The target was a CUB domain-containing protein from a Verrucomicrobiota bacterium.

Target sequence: MKNRKNILTYIVAALSILVTSASSSPAAPAQTYHGTLTGGTFFCGGNPVPVFTVTGNWNVSIDPATPAQVTLNVFYDGSHHLSFGYNALVLVSSSGGVYVFAGFGDSATATLDTTMAPATFSWHVELGGGCPPEHPYDSLTFFGLASRGGG

Starting nanobody (VHH), numbered sequentially along the chain: EVQLQASGGGFVQPGGSLRLSCAASGATFGNGKMGWFRQAPGKEREFVSAIRLSGDGKHYYADSVKGRFTISRDNSKNTVYLQMNSLRAEDTATYYCAWRLFSYDGGLTVYWGQGTQVTVSS

A model of the two together, with the target as the first chain:
């Protein structure tokens, strides 16, 4: 993720499409994407938290009958590990192979861009719970490259 | 194990009201967010409302329900409520509660309850 304008643009577009749900958005086809993380940013109160290494993997499962599911395994700054299973992402826009999802309103957003070569994936989530010393962050953003199918 | 029990659905005339409840067990209630989604036959499941279980209780609403629905929590009963007023035919759906649980050593997981039917018919 290069700058905050891009993040805000996606969030605004997702909210706008929720407001205008009468617009035709084609159903996302049932399929799976996977990949590795190329980066991530941890935040406390909107301010970046020092995290020097971020690695891991993800899968995104899209199913028109149920909300989309994201799973991530994240390793940061040595042996710290977070595991995510988030199956409450609902499709809010689909345009020419770019899929934008939102979960629990604007508290989680994801973008899968299959028009890129390779495809890209980004995910932002608010955790809640403040910024305790052992996990001094309350929101996270992760990015990576995505491949269709396989694991 | 996390369990969610949704209740309070039923039949109601347009303009009427219903109150949905989602009782949670199996983890610390004041953790994460709980909310409601709905799904009408032949349509994709959509977000309705959510509330943060800790802090100031920030809440969220889909635009289609703002001003008509109110989400709230009762920590003494480990329960989240959705007060639905001014109901319309398009609110007819199965309503599902969900709990987005955060664990510092396990990360973030979403659990779903069984649906409760809301039918608004003239």
């Amino acid at each position: 993720m290069k700058n905050r304008k891009n993040i805000l643009t996606y969030i605004v577009a997702a909210l706008s499409i929720l407001v205008t749900s009468a617009s035709s958005s084609p159903a996302a086809p049932a399929q799976t994407y996977h990949g590795t993380l190329t980066g991530g940013t941890f935040f406390c109160g909107g301010n970046p938290v020092p995290v020097f290494t971020v690695t891991g993997n993800w899968n995104v499962s899209i199913d028109p009958a149920t909300p989309a599911q994201v799973t991530l395994n994240v390793f940061y700054d040595g042996s710290h590990h977070l595991s995510f299973g988030y199956n409450a992402l609902v499709l809010v826009s689909s345009s020419g192979g770019v899929y934008v999802f939102a979960g629990f309103g604007d508290s989680a957003t994801a973008t899968l861009d299959t028009t890129m070569a390779p495809a890209t994936f980004s995910w932002h989530v608010e955790l809640g719970g403040g910024c305790p010393p052992e996990h001094p962050y309350d929101s996270l953003t992760f990015f990576g490259l995505a491949s269709r199918g396989g694991g | 194990e996390v369990q969610l029990q949704a209740s309070g659905g039923g039949f109601v005339q347009p303009g009427g009201s219903l109150r949905l409840s989602c009782a949670a067990s199996g983890a610390t209630f004041g953790n994460g967010k709980m909310g409601w989604f709905r799904q009408a036959p032949g349509k994709e499941r959509e977000f309705v409302s959510a509330i943060r279980l800790s802090g100031d209780g920030k809440h969220y609403y889909a635009d289609s329900v703002k001003g008509r629905f109110t989400i709230s929590r009762d920590n003494s009963k480990n329960t989240v409520y959705l007060q639905m007023n001014s109901l319309r035919a398009e609110d007819t759906a199965t309503y599902y509660c969900a709990w987005r649980l955060f664990s510092y050593d396990g990360g973030l997981t979403v659990y779903w309850g069984q649906g409760t039917q809301v039918t608004v018919s003239s």

All structures and effects on binding described here were computed predictions, and none was measured.

## Step 1: G35->D

For G35->D, predicted binding to the target was far lower than for the starting design. The binder's G35, in CDR1, had made only slight contact with target F104, whose ring was surrounded by binder residues F37, F47, A50, A98, R100 and V110. With aspartate at this position, the complex could not be placed reliably. Glycine probably left room for the ring, whereas aspartate brought bulk and polarity into a largely hydrophobic space. The starting sequence remained the working design.

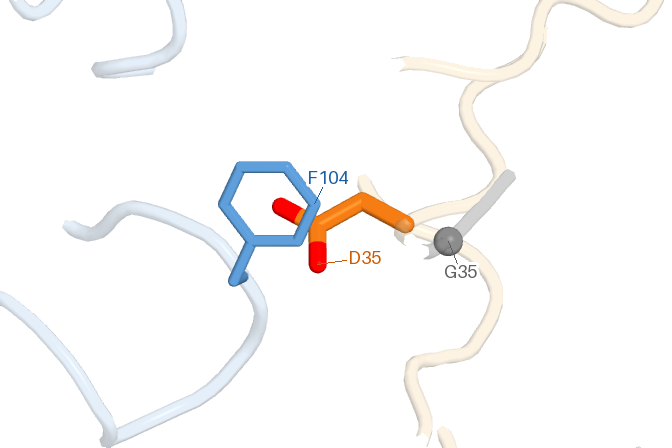
G35->D laid onto the earlier design's pose beside target F104, with the old side chain in gray, the new one in orange and target residues in blue. Throughout, dashed lines are the polar contacts of just the one model drawn; some don't hold up in repeat predictions, and the text doesn't count them.

## Step 2: V110->M

The computed binding call for V110->M was a large loss. In CDR3, the binder's V110 had formed a backbone-to-backbone hydrogen bond with target G85, while its side chain rested against target Y86, A88 and F104. The methionine variant had no dependable bound arrangement. Both residues are hydrophobic, so shape was the likelier issue: valine is short, branched and suited to an extended backbone, while methionine is longer and more flexible. V110 was kept.

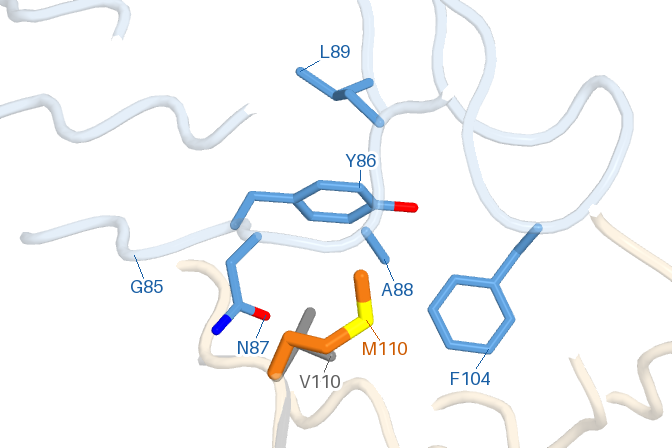
V110->M laid onto the earlier design's pose, with target G85, Y86, A88 and F104 among the residues drawn.

## Step 3: F102->I

Under F102->I, the interface with the target was predicted to become stronger. The binder's F102, in CDR3, had lain against target L127, whereas isoleucine only grazed L127 and H135. The new contacts of note arose elsewhere. Binder D105 settled against target L82 and hydrogen-bonded to the backbone of S83, and binder F37 reached target A88, although binder K33 lost its salt bridge with target E126.

The smaller side chain may have let CDR3 sit more closely along the target strand that carries L82 and S83. The swap was carried into the working design.

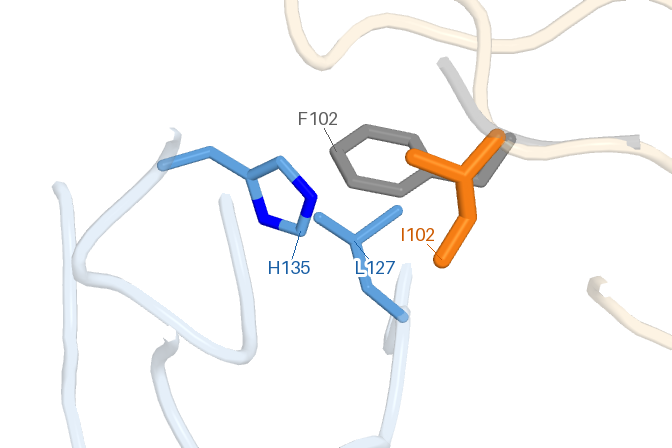
F102->I with target L127 and H135.

## Step 4: G107->Y

For G107->Y, modelled binding fell far below that of the working design. The binder's G107, in CDR3, had lightly brushed target L82, S83 and F84, and with tyrosine the prediction failed to settle on a complex. Light contact need not mean spare room. A glycine may lie where the backbone passes too close to its partner for a side chain, or may adopt a bend that other residues disfavor. Either could have excluded an aromatic ring, and the swap was dropped.

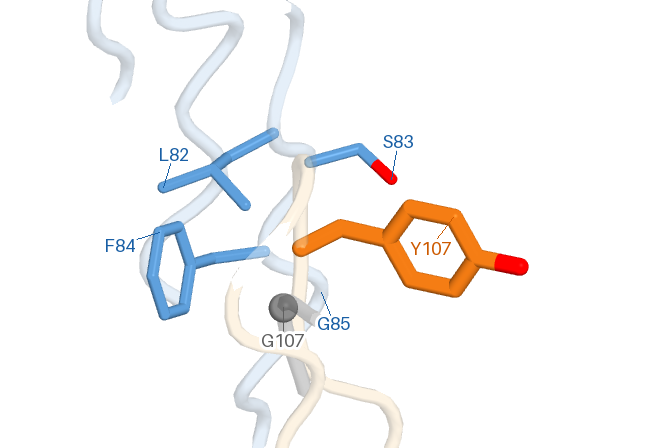
G107->Y laid onto the earlier design's pose beside target L82, S83, F84 and G85.

## Step 5: G107->P

The predicted binding call for G107->P was a large loss. In place of glycine's light contact with target L82, S83 and F84, the proline variant offered no trustworthy binding geometry. Proline is much smaller than tyrosine, but its ring restricts the backbone and removes the amide hydrogen. Together, these swaps suggested that this part of CDR3 needed glycine's freedom of shape, its lack of a side chain, or both. G107 stayed.

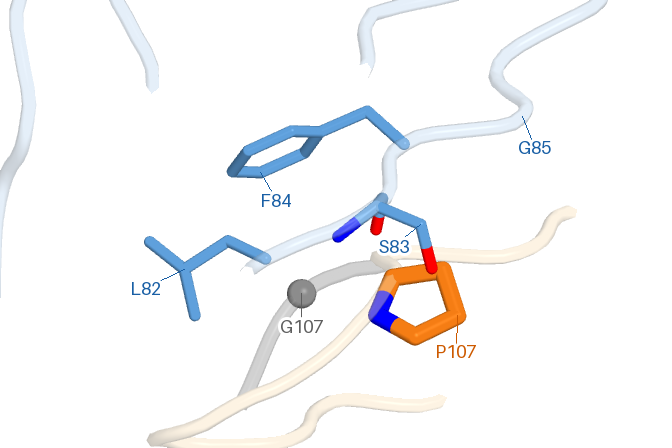
G107->P laid onto the earlier design's pose next to target residues L82 to G85.

## Step 6: L108->G

Under L108->G, the modelled interface became far weaker. The binder's L108, in CDR3, had paired its backbone with those of target S83 and G85, and its side chain had touched target F84, Y86, V125 and L127. No reliable complex emerged for the glycine variant.

The swap removed the side chain and loosened the backbone at once, and this step could not separate those effects. It also created a run of glycines from binder position 106 to 108, which may have been too flexible to hold the extended shape needed for strand pairing. The working design was unchanged.

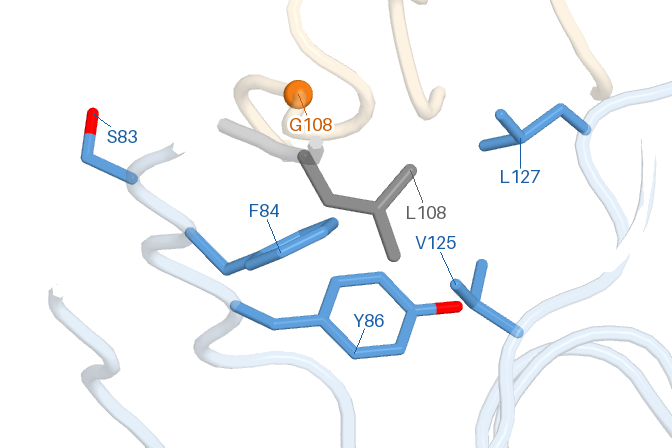
L108->G with target S83, F84, Y86, V125 and L127.

## Step 7: G106->R

For G106->R, computed binding to the target was far lower. The binder's G106, in CDR3, had sat at the edge of contact with target L82, L127, H135 and Y137. With arginine the binder shifted on the target, and the new side chain merely skimmed S83 and F84. Binder Y104 gained contact with target H135, but the contacts gained in step 3 disappeared: binder D105 with target L82 and S83, and binder F37 with target A88.

The long, charged side chain probably did not fit where glycine had been, displacing the loop without forming a useful interaction of its own. The swap was discarded.

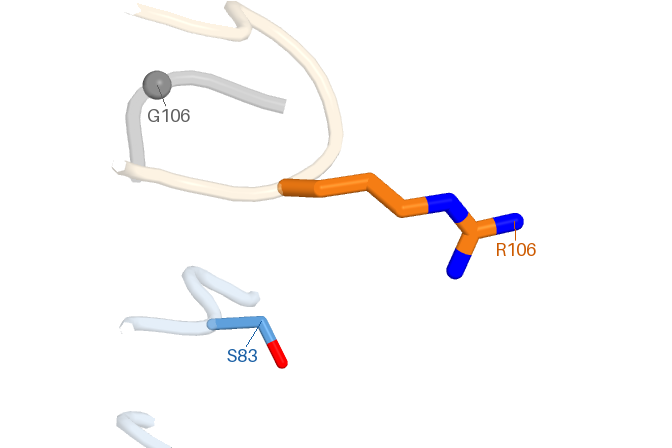
G106->R near target S83, with the old binder laid onto the new pose.

## Step 8: G107->L

The modelled binding call for G107->L was a large loss. Leucine might seem a natural partner for target L82 and F84, which the binder's glycine had just reached, yet the variant could not be positioned with any certainty. An aromatic, a cyclic and an aliphatic side chain had now fared alike. This supported the inference that position 107 served the shape or close approach of CDR3, and glycine was retained.

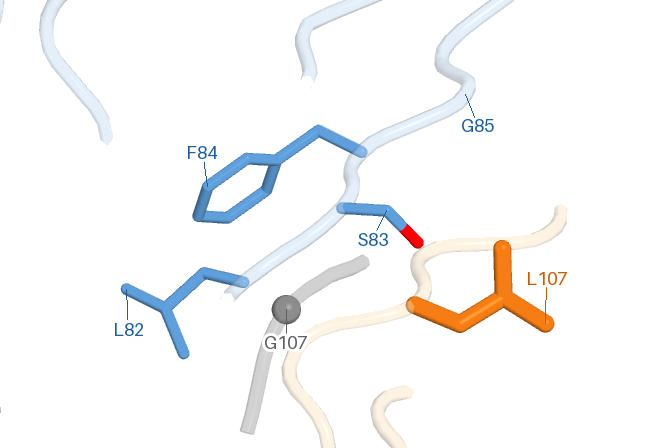
G107->L with target L82, S83, F84 and G85.

## Step 9: R100->E

Under R100->E, the interface was expected to become stronger. The binder's R100, in CDR3, had leaned against target Y86 and F104 and hydrogen-bonded to the backbone of target E126 and L127. Glutamate gave up those backbone bonds, but kept contact with both rings and formed a hydrogen bond with Y86. Nearby, binder K33 exchanged its hydrogen bond to target S107 for one to the backbone of E126, and binder Y60 came to rest against target S107.

Glutamate is well suited to accept a hydrogen bond from a tyrosine hydroxyl. Removing a positive charge may also have made it easier for K33 to approach the backbone that arginine had engaged. E100 joined I102 in the working design.

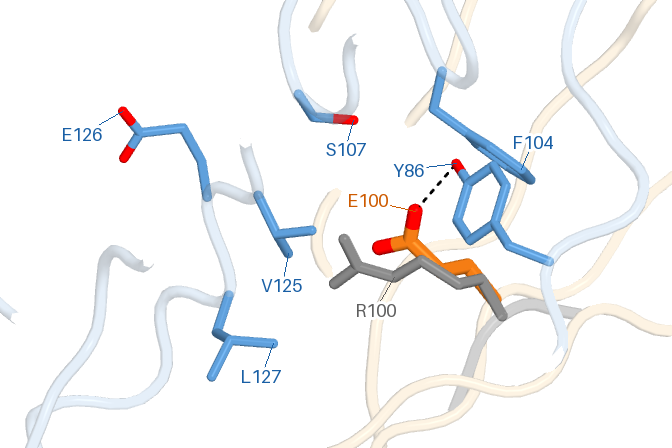
R100->E with target Y86, F104, S107, E126 and L127 among the residues drawn.

## Step 10: R52->F

For R52->F, predicted binding to the target was higher. The binder's R52, in CDR2, had formed a salt bridge with target E126 in the starting design, but by this step its only steady contact was with target G128. Phenylalanine kept that contact and added target L127. A flat, nonpolar ring can cover both a leucine side chain and the exposed backbone of a glycine, so it plausibly suited this loop better than a charge that had lost its partner. The working design took up F52.

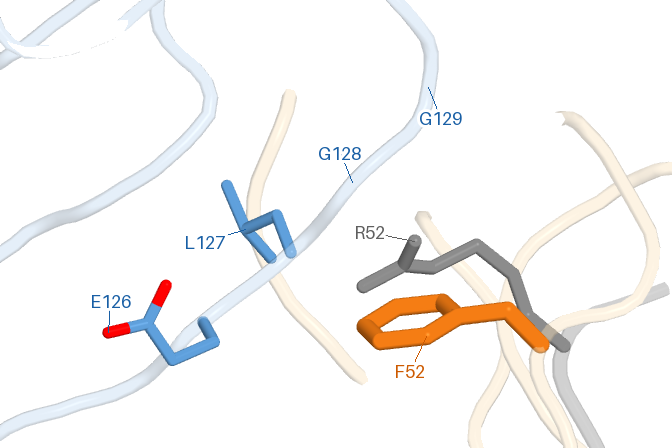
R52->F beside target E126, L127, G128 and G129.

## Step 11: G35->N

The computed binding call for G35->N was a large loss. As with aspartate, replacing the CDR1 glycine next to target F104 left no credible model of the complex. Asparagine is about the size of aspartate but neutral, so negative charge alone was unlikely to explain the losses at this position. Crowding of F104, or burial of a polar group beside it, fitted both results. G35 was kept.

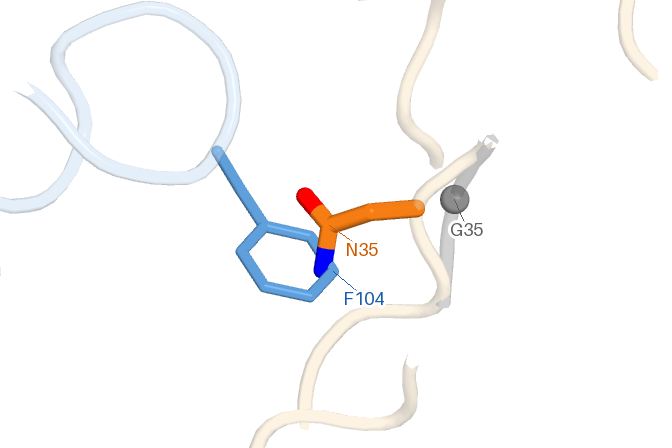
G35->N laid onto the earlier design's pose beside target F104.

## Step 12: L108->S

Under L108->S, the modelled interface became stronger. Serine preserved the binder's backbone hydrogen bonds with target S83 and G85 and still touched F84, but it gave up leucine's contacts with target Y86, V125 and L127. These contacts did not by themselves explain the gain.

The comparison with step 6 was nevertheless instructive. A large hydrophobic side chain appeared dispensable, so glycine may have fared poorly because it loosened the paired backbone, which serine would restrain better. That inference was tentative, since binder positions 52 and 100 had changed in the meantime. S108 was carried forward.

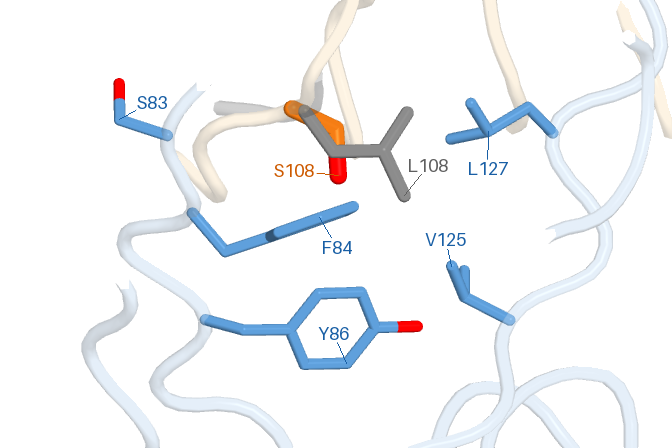
L108->S with target S83, F84, Y86, V125 and L127.

## Step 13: F52->G

For F52->G, computed binding to the target was lower. In the working design, the binder's F52 now lay across target E126, L127 and G128, and glycine made no lasting contact with the target at all. The ring therefore seemed to contribute in its own right, beyond having displaced an arginine. The predicted loss was smaller than those at binder positions 35 and 107, consistent with a supporting contact. F52 stayed.

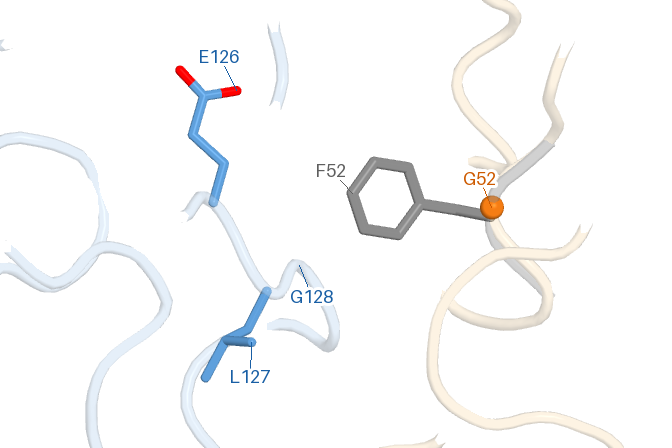
F52->G beside target E126, L127 and G128.

## Step 14: K33->R

The predicted binding call for K33->R was a large loss. The binder's K33, in CDR1, had rested against target F104 and S107 and hydrogen-bonded to the backbone of E126. Arginine kept the F104 contact and the backbone bond, and now met S107 through a hydrogen bond.

The losses appeared at other binder residues: F52 no longer touched target E126, E100 lost its hydrogen bond to target Y86, and D105 lost one to target S83. Although the charge was conserved, arginine's broader head group probably disturbed a closely fitted network. Lysine was retained.

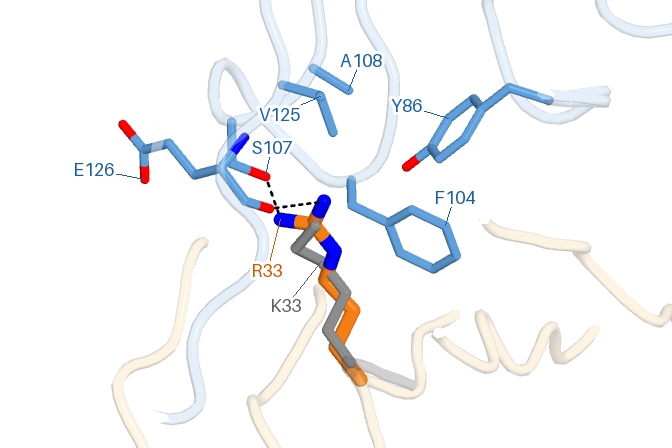
K33->R with target Y86, F104, S107 and E126 among the residues drawn.

## Step 15: F52->Q

Under F52->Q, the interface was predicted to become weaker. Where the binder's phenylalanine had covered target E126, L127 and G128, glutamine made only glancing contact with L127 and G128. With arginine, glycine and glutamine all faring worse than phenylalanine, a broad nonpolar face seemed to matter more here than reach or hydrogen-bonding ability. The swap was not kept.

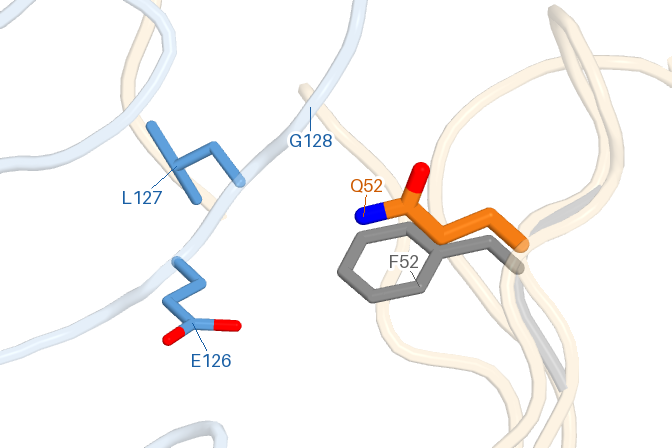
F52->Q beside target E126, L127 and G128.

## The final design

The best design overall was the working design from step 12, carrying R52->F + R100->E + F102->I + L108->S. Its predicted binding was far better than that of the starting nanobody, and its interface was modelled with confidence.

Final sequence: EVQLQASGGGFVQPGGSLRLSCAASGATFGNGKMGWFRQAPGKEREFVSAIFLSGDGKHYYADSVKGRFTISRDNSKNTVYLQMNSLRAEDTATYYCAWELISYDGGSTVYWGQGTQVTVSS

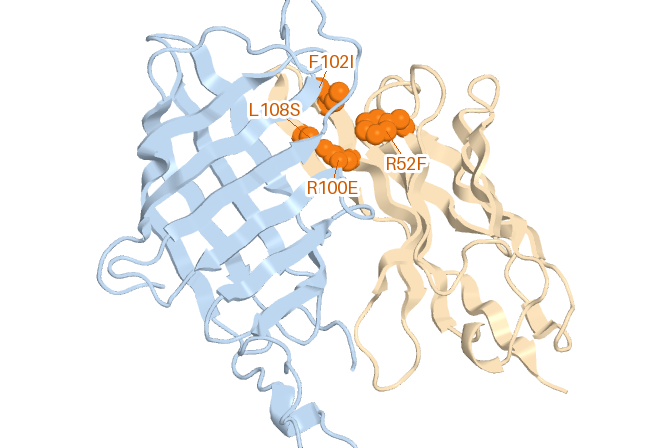
The whole final complex, with the target in pale blue, the binder in pale orange and the side chains that differ from the start as orange spheres.

## What the predictions favored

The predictions favored a binder that enclosed target F104 and paired CDR3 with the target strand from L82 to Y86. Around F104, this meant hydrophobic residues at binder F37, F47, A50, A98 and V110, with glycine at 35. Along the strand, binder S108 and V110 supplied backbone hydrogen bonds, D105 bonded to target S83 and E100 to target Y86. Serine was preferred at 108, compact valine at 110, and glycine at 106 and 107.

Around target E126, L127 and G128, the preferred binder residues were an aromatic ring at 52, isoleucine over phenylalanine at 102, and lysine at 33 to reach the E126 backbone. Binder K58 and Y60 also engaged E126, while W112 lay against target P67, N87 and A88, though these binder positions were never varied.

The changes to avoid, as far as the predictions showed, were polar side chains at binder position 35, bulk or rigidity at 107, arginine at 33 or 106, methionine at 110, glycine at 108, and loss of the ring at 52. Above all, they favored keeping the glycines at 35, 106 and 107, which made little contact themselves but seemed to allow their neighbors to fit.